# Mutating a minibinder against a putative enzyme related to lactoylglutathione lyase

The surface this binder covers is mostly loops, with aromatic rings and prolines to pack against, backbone groups open to hydrogen bonding, and a few charged side chains. It belongs to a putative enzyme related to lactoylglutathione lyase, from Actinomycetes. All structures and binding effects described here are computed, not measured.

Target sequence: MAAGRSETSGRPAAIRPDVRPPPDRGKIETVMTLTATVLDAPDAQSLARFYRDLLGWPLRDDEPGWATLRPTDGGAGLSFQTEPDYRRPTWPASGDDQRMMAHLDIKVDDLEAAGARAVAAGATLADFQPQDGVRVYLDPAGHPFCLFLEGW

Starting binder, 66 residues: NNVTEEERKKAYSRIQIFILNQIMMNPDKEIALKKIREEFKILKPYLNEEDIKKVEKSIKKYKDYQ

In silico complex, binder last:
Amino acid sequence: MAAGRSETSGRPAAIRPDVRPPPDRGKIETVMTLTATVLDAPDAQSLARFYRDLLGWPLRDDEPGWATLRPTDGGAGLSFQTEPDYRRPTWPASGDDQRMMAHLDIKVDDLEAAGARAVAAGATLADFQPQDGVRVYLDPAGHPFCLFLEGW
Amino acid sequence: NNVTEEERKKAYSRIQIFILNQIMMNPDKEIALKKIREEFKILKPYLNEEDIKKVEKSIKKYKDYQ
């Protein structure tokens, strides 16, 4: 894993508590940046390589328990965490099976070509397809994700 | 009718995403279908005939899926 970047946030207040001004209750000084969505996987490195091949995003971290992809042109990336007790989700949701609470939507310009790329990278076309303008695939860990055309 | 193209597109995306979410998250198919039909009824006045046919097709596919 790449070392985290140390950031200096504001100057440290004086150690003597008597001389520090009270916090400004009327001002919130923070920047929030969404850096990634984290997916569980049985093997973080393997799933990261699937999405690298699918999306063309470079690997950044690449360790057995943790791997990350970051798009080169900015925006939030994907991170992958190895879960030893991983259970594959189901599509559609059923009974007591593991269910998804989120999924990826990936805009493409050609469903057939993008689908072929997804399968070549290791995805499986899902058996159930409820919508013509969207294709549901399972990644190698069983996460459903959607390819869709612009104008959906 | 005063529905703009932007309003139509928004309503169409909203109902199709709602359907996907019900299929993905709701293990009780009868309840999921009821919720889908209720949301469709609310959004239907914003949809054109092609949209309605596509949504009805999606609902039927889900209803019939074993």
């Amino acid at each position: 894993m790449a070392a985290g970047r140390s950031e200096t946030s504001g100057r440290p207040a004086a150690i003597r508590p008597d001389v520090r001004p009270p916090p400004d209750r009327g001002k919130i000084e923070t920047v929030m940046t969404l850096t990634a969505t984290v997916l569980d996987a049985p093997d973080a490195q393997s799933l990261a390589r699937f999405y690298r091949d699918l999306l063309g995003w470079p690997l950044r971290d690449d360790e057995p328990g943790w791997a990350t992809l970051r798009p080169t042109d900015g925006g939030a990336g994907l991170s992958f965490q190895t879960e030893p007790d991983y259970r594959r989700p189901t599509w559609p949701a059923s009974g007591d099976d593991q269910r998804m609470m989120a999924h990826l939507d990936i805009k493409v310009d050609d469903l057939e070509a993008a689908g072929a790329r997804a399968v070549a990278a290791g995805a499986t076309l899902a058996d159930f397809q409820p919508q013509d303008g969207v294709r549901v695939y399972l990644d190698p860990a069983g996460h459903p994700f959607c390819l869709f055309l612009e104008g959906w | 009718n005063n529905v703009t193209e932007e309003e139509r597109k928004k309503a169409y995306s909203r109902i199709q995403i709602f359907i996907l979410n019900q299929i993905m998250m709701n293990p009780d198919k009868e309840i999921a279908l009821k919720k889908i039909r209720e949301e469709f009824k609310i959004l239907k006045p914003y949809l054109n005939e092609e949209d309605i046919k596509k949504v009805e097709k999606s609902i039927k596919k889900y209803k019939d899926y074993q």

The binder engages the target mainly through helices 1 and 3 and the loops that follow them. Each mutant is built from, and compared with, the template, meaning the best design so far.

## Y12H/N26S/S58L

The first change is Y12H/N26S/S58L, and the predicted effect is a looser hold on the target. In the template, binder Ser58 on helix 3 hydrogen-bonds to the backbone of target Pro130, while Tyr12 and Asn26 only graze the target's Trp152 and Ala93. Leucine cannot make that side-chain bond, but the mutant has no reliably modelled position, so the cause stays open.

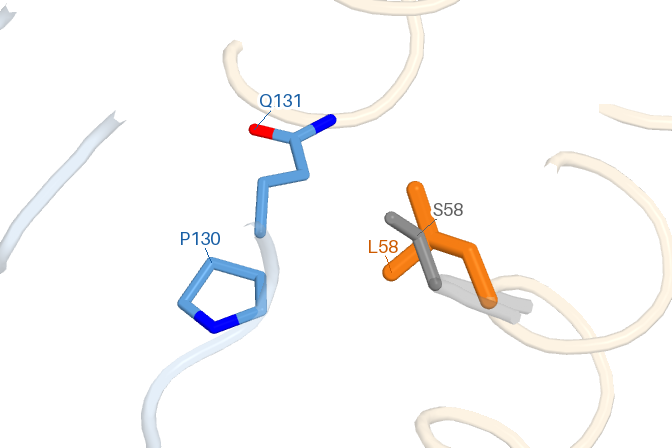
S58L beside target Pro130 and Gln131, with the old side chain gray, the new one orange and target residues blue. Throughout, dashed lines are the polar contacts of just the one model drawn; the text follows the consensus of the predictions, so the two can differ.

## I23D/K61L

Built from the same template, I23D/K61L is predicted to be the weaker binder. Binder Ile23 on helix 1 nestles among target Trp91, Pro92, Phe128 and Pro130. Binder Lys61 on helix 3 also rests on the last two and forms a salt bridge with target Asp132. The mutant's contacts are uncertain, though a carboxylate among those rings would probably be costly.

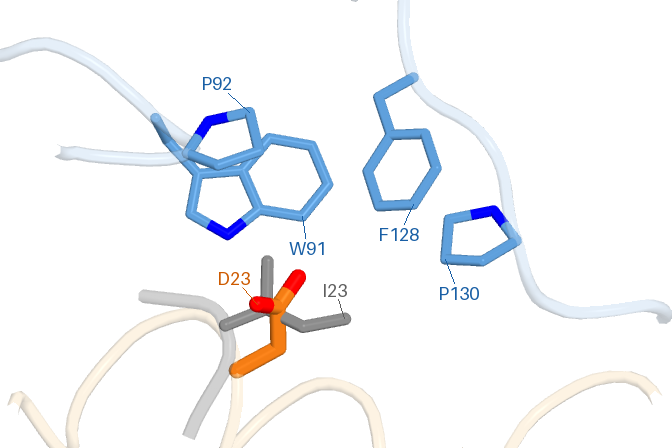
I23D among target Trp91, Pro92, Phe128 and Pro130.

## L20E/M25L/K57S

Introducing L20E/M25L/K57S is expected to lower binding. Binder Leu20 lies against target Trp91, the Met25 backbone hydrogen-bonds to target Arg99, and Lys57 pairs with target Asp132. No dependable complex emerges for the mutant. Putting a charge beside the tryptophan and removing the salt bridge are both plausible causes.

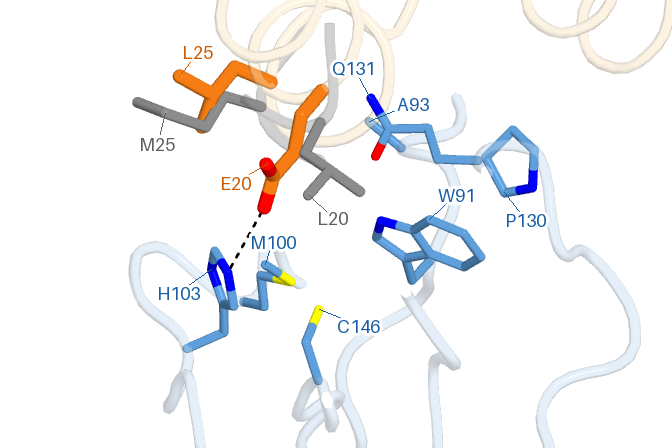
L20E and M25L with target residues including Trp91, Met100 and His103.

## I19L/K57R

What I19L/K57R does to predicted binding is essentially nothing. Binder position 19 on helix 1 stays peripheral, brushing target Gln131 before and both Pro130 and Gln131 afterward. Arg57 keeps the positive charge and the salt bridge to target Asp132. These conservative mutations are not carried forward.

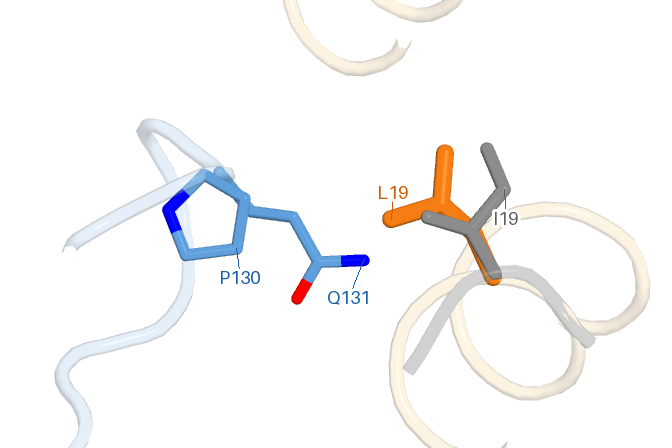
I19L near target Pro130 and Gln131.

## Q16M/M25R/P27Y

With Q16M/M25R/P27Y, the modelled hold on the target is far looser. Binder Gln16 hydrogen-bonds to target Gln131 through both backbone and side chain, and methionine lacks its side-chain amide. Arg25 would bring a positive charge near target Arg99. Tyr27 replaces a compact loop proline that lies against target Ala93, Ser94, Gly95 and Arg99. The mutant cannot be placed reliably, and any of these could contribute.

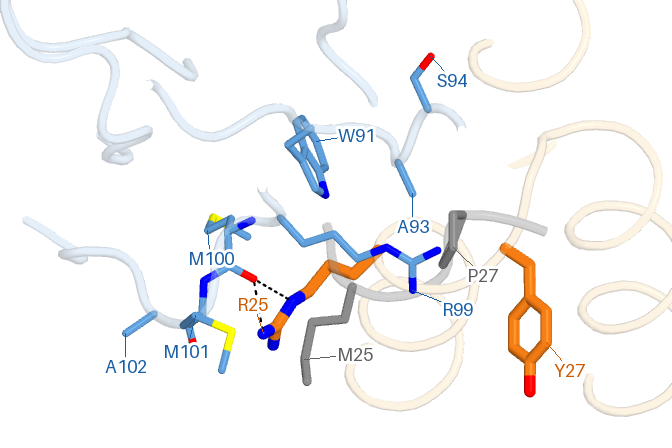
M25R and P27Y with target residues including Ala93, Ser94, Arg99 and Met100.

## N21V/I23L/P27K

The N21V/I23L/P27K mutant is predicted to bind much more weakly than the template. Binder Asn21 only skims target His103, whereas Ile23 and Pro27 are closely engaged. The new arrangement is unresolved, but leucine may fit differently between target Trp91 and Phe128, and Lys27 may be repelled by target Arg99.

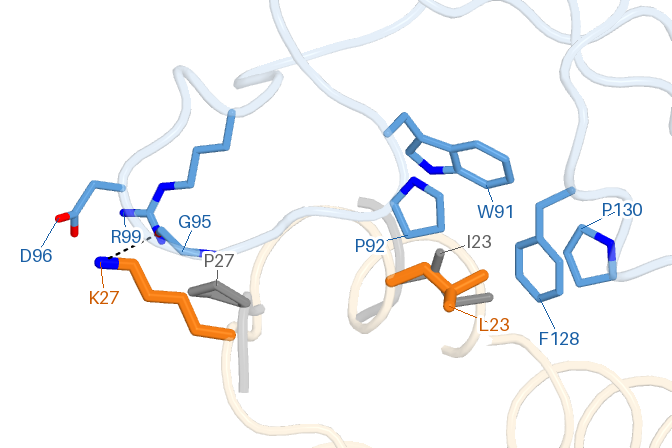
I23L and P27K with target residues including Trp91, Gly95, Arg99 and Phe128.

## L20I/M24F/P27G

Introducing L20I/M24F/P27G raises predicted binding. Binder Ile20 keeps the contact with target Trp91 and adds Gln131. Phe24, on helix 1, occupies the methionine's site among target Trp91, Met100, His103 and Pro144, and also reaches Cys146. Gly27 trades the proline's packing for a backbone-to-backbone hydrogen bond with target Gly95.

A flat ring may fill the site better, and a flexible glycine may let the loops meet, but the contributions cannot be separated. This mutant becomes the template.

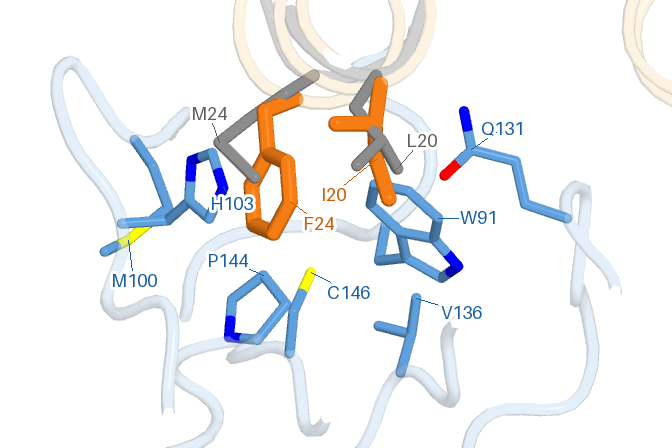
M24F and L20I with target residues including Trp91, His103, Gln131 and Cys146.

## Q16S/K61L

What Q16S/K61L does to computed binding is reduce it sharply. Binder Gln16 touches target Trp152 as well as bonding to Gln131, and serine is probably too short to do the same. Leu61 cannot keep the salt bridge to target Asp132. Without a trustworthy model of the new complex, neither loss can be singled out.

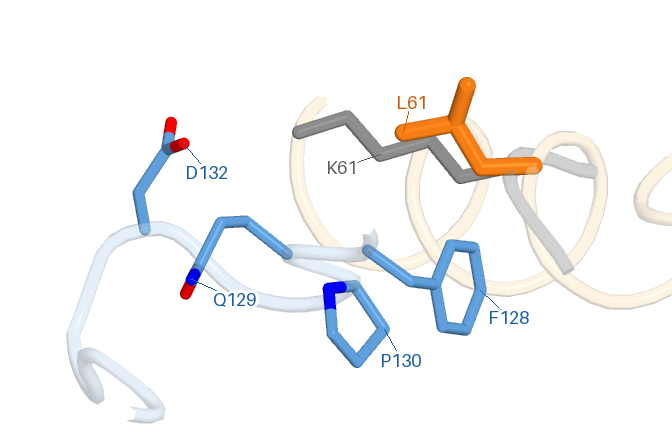
K61L beside target Phe128, Gln129, Pro130 and Asp132.

## Q16A/I23M/K54R

The change is Q16A/I23M/K54R, and the predicted hold is far looser. Binder position 54 has no lasting target contact in the template, and Met23 keeps its site hydrophobic. Ala16 removes the amide that bonds to target Gln131. The mutant's placement is uncertain, but another large drop on replacing Gln16 suggests that this side chain matters.

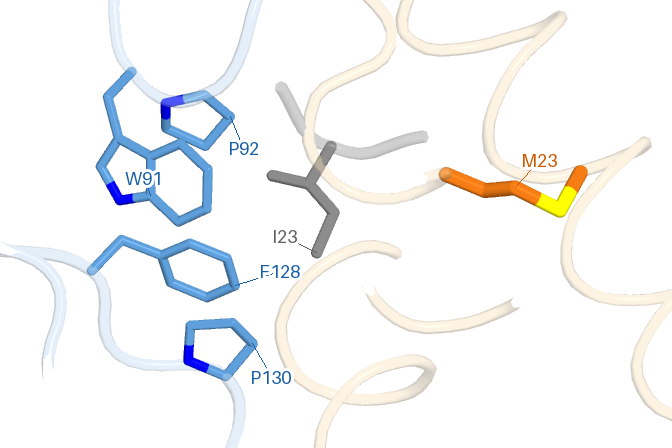
I23M, laid onto the template's pose, among target Trp91, Pro92, Phe128 and Pro130.

## I23M/L43Y

Built from the template, I23M/L43Y is by far the weaker binder in the prediction. Binder Leu43 sits on helix 2 without steady target contact, so a bulky tyrosine might act by disturbing the binder's own packing. Met23 changes the shape offered to target Trp91 and Phe128. No clear binding mode emerges, and the contacts do not say which mutation is responsible.

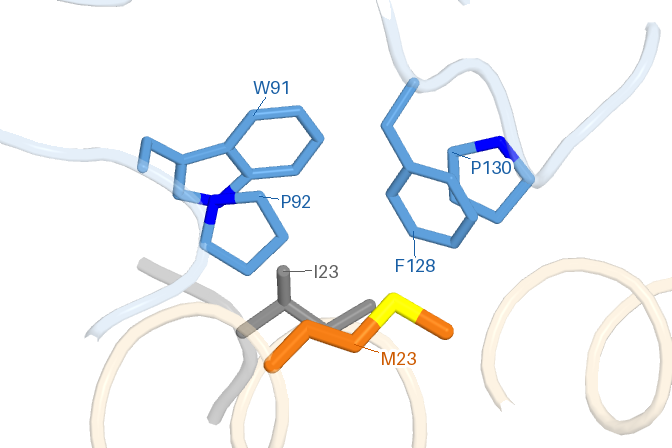
I23M with target Trp91, Pro92, Phe128 and Pro130.

## I17R/S58A

Introducing I17R/S58A is predicted to raise binding greatly. Binder Ile17 on helix 1 has no steady partner, but Arg17 forms a salt bridge with target Asp105, lies against Trp152 and hydrogen-bonds to that residue's backbone. Arginine suits such a spot, offering charge to the acid and a long side chain to the ring.

Ala58 gives up the hydrogen bond to target Pro130. Binder Ile20 also loses its packing against target Gln131, and Lys61 its bridge to target Asp132. The arginine's contacts probably outweigh these losses, although alanine may help by favoring the helix. Both mutations enter the template.

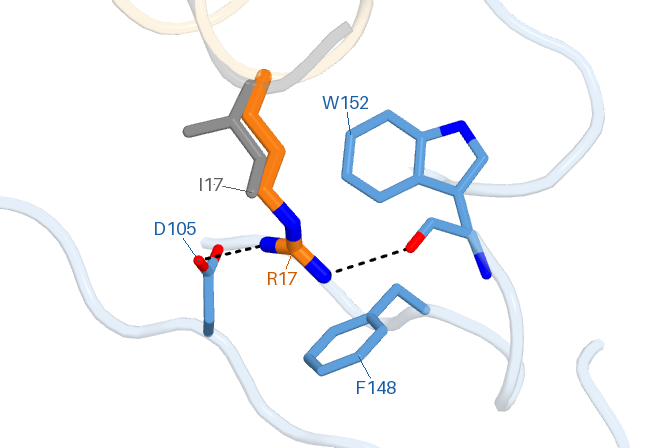
I17R with target Asp105, Phe148 and Trp152.

## R17P/M25S/A58T

What R17P/M25S/A58T does to modelled binding is cut it severely. Binder Pro17 loses all the arginine's contacts and may distort helix 1. Ser25 keeps the backbone bond to target Arg99 but loses the methionine's contact with Met101.

Thr58 bonds to the backbone of target Pro130, and binder Lys61 regains target Asp132 while leaving Phe128, among other shifts. New contacts alone evidently do not guarantee a better prediction.

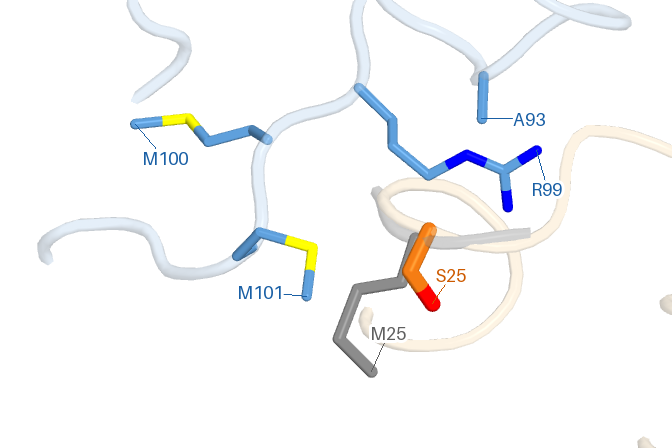
M25S beside target Ala93, Arg99, Met100 and Met101.

## I23V/F24W/K57F

With I23V/F24W/K57F, the computed grip on the target is far looser. Valine shortens binder position 23, tryptophan may overfill the site beside target His103 and Cys146, and Phe57 cannot pair with target Asp132. These are inferences from the template, since the mutant finds no convincing position.

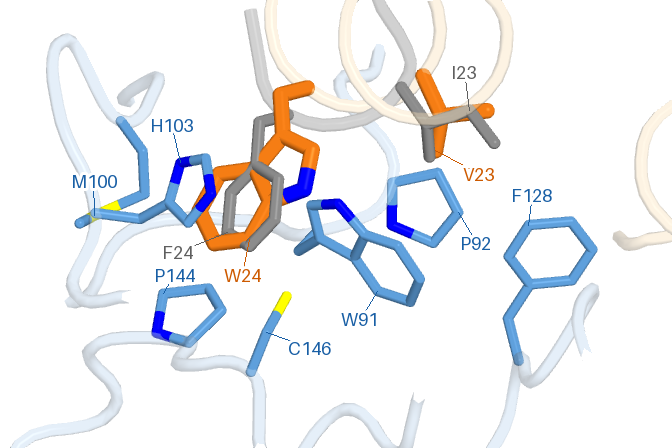
F24W and I23V with target residues including Trp91, His103, Phe128 and Cys146.

## R17I/F24L/K61M

The R17I/F24L/K61M mutant is expected to be a much weaker binder than the template. Binder Ile17 loses the salt bridge to target Asp105 and only grazes Trp152. Leu24 no longer reaches target Cys146, and Ile23 slips off target Pro130. Met61 preserves the packing against target Phe128 and Pro130, which points to the helix 1 mutations as the likelier cause.

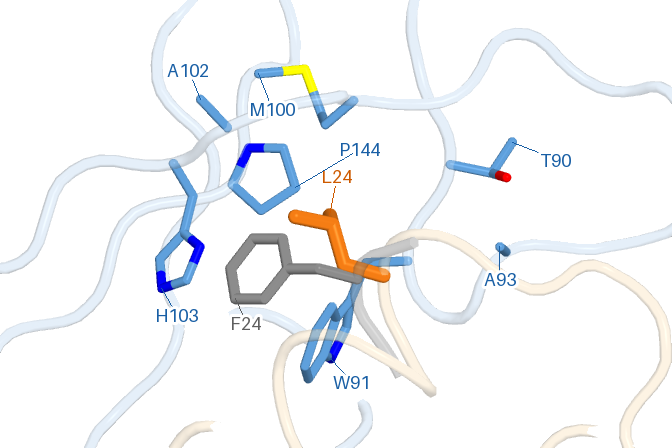
F24L with target residues including Trp91, Met100, His103 and Pro144.

## I23T/Y65L

Introducing I23T/Y65L lowers predicted binding steeply. Threonine puts a smaller, polar side chain in the hydrophobic site of binder Ile23. Leucine removes the ring of binder Tyr65, which rests on target Pro92 and Phe128 from the terminal loop. Both may weaken the same patch, though the new contacts cannot be established.

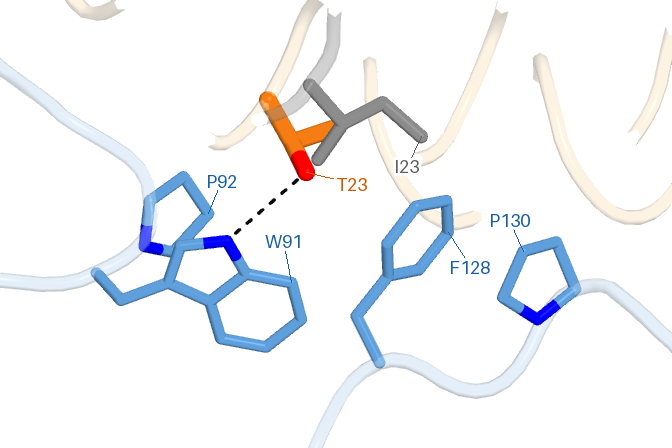
I23T among target Trp91, Pro92, Phe128 and Pro130.

## E5D/I23M/F24Y

What E5D/I23M/F24Y does to predicted binding is improve it. Binder Tyr24 keeps the phenylalanine's packing and adds a hydrogen bond to the backbone of target Phe145. Met23 retains the isoleucine's contacts, including the backbone bond to target Ala93, and position 5 has no steady contact before or after.

The new hydroxyl is the likeliest source of the gain, though it is not tested alone. Methionine is tolerated here, so the earlier drops with I23M may reflect its companion mutations or the different template. All three mutations are carried forward.

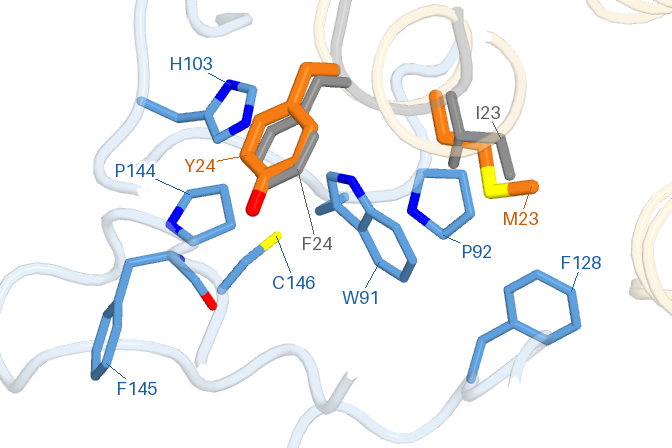
F24Y and I23M with target residues including Trp91, Phe128, Phe145 and Cys146.

## R17D/A58S/Y65M

The change is R17D/A58S/Y65M, and the predicted hold is far looser. In the template, binder Arg17 pairs with target Asp105 and lies against Phe148 and Trp152, so aspartate would probably face a like charge. Ser58 adds polarity where alanine meets target Pro130, and Met65 removes the ring beside target Pro92 and Phe128. The mutant's geometry is too uncertain to apportion the loss.

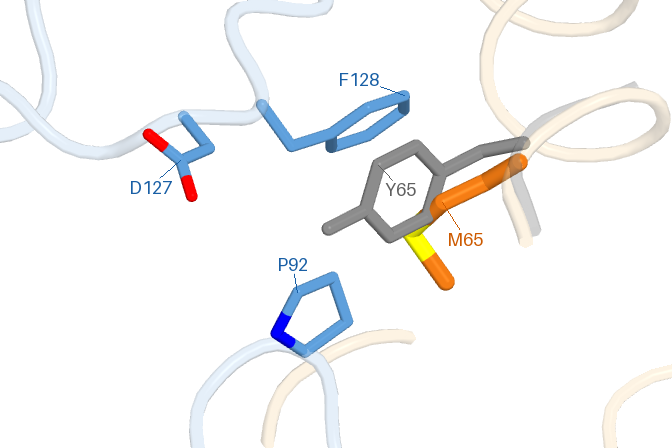
Y65M near target Pro92, Asp127 and Phe128.

## The resulting design

The best design is the template established by E5D/I23M/F24Y. Relative to the start it carries E5D/I17R/L20I/I23M/M24Y/P27G/S58A, and it is predicted to bind far better, with a confidently modelled interface.

Final sequence: NNVTDEERKKAYSRIQRFIINQMYMNGDKEIALKKIREEFKILKPYLNEEDIKKVEKAIKKYKDYQ

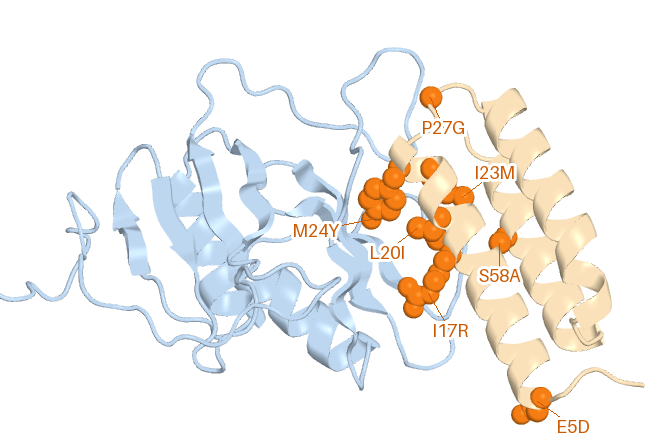
The whole final complex, with the target pale blue, the binder pale orange and side chains that differ from the start as orange spheres.

## What this target wants from a binder

The predictions favor a helix 1 that combines polar anchors with hydrophobic packing. Binder Gln16 supplies an amide for target Gln131, and Arg17 a long, positive side chain for target Asp105, Phe148 and Trp152. Isoleucine at binder position 20 and isoleucine or methionine at 23 cover the patch around target Trp91. Position 24 does best with a single aromatic ring, especially tyrosine, which also reaches the backbone of target Phe145.

Beyond that helix, the favored design uses Gly27 to meet the backbone of target Gly95. Its Ala58, Lys61, Tyr62 and Tyr65 together cover the target's Pro92, Phe128 and Pro130.

The predictions disfavor replacing binder Gln16 or Arg17, placing acidic or polar residues at 20 or 23, using leucine or tryptophan at 24, adding bulk at 27, and removing the ring at 65. Because every mutant combines mutations, each of these preferences remains an inference.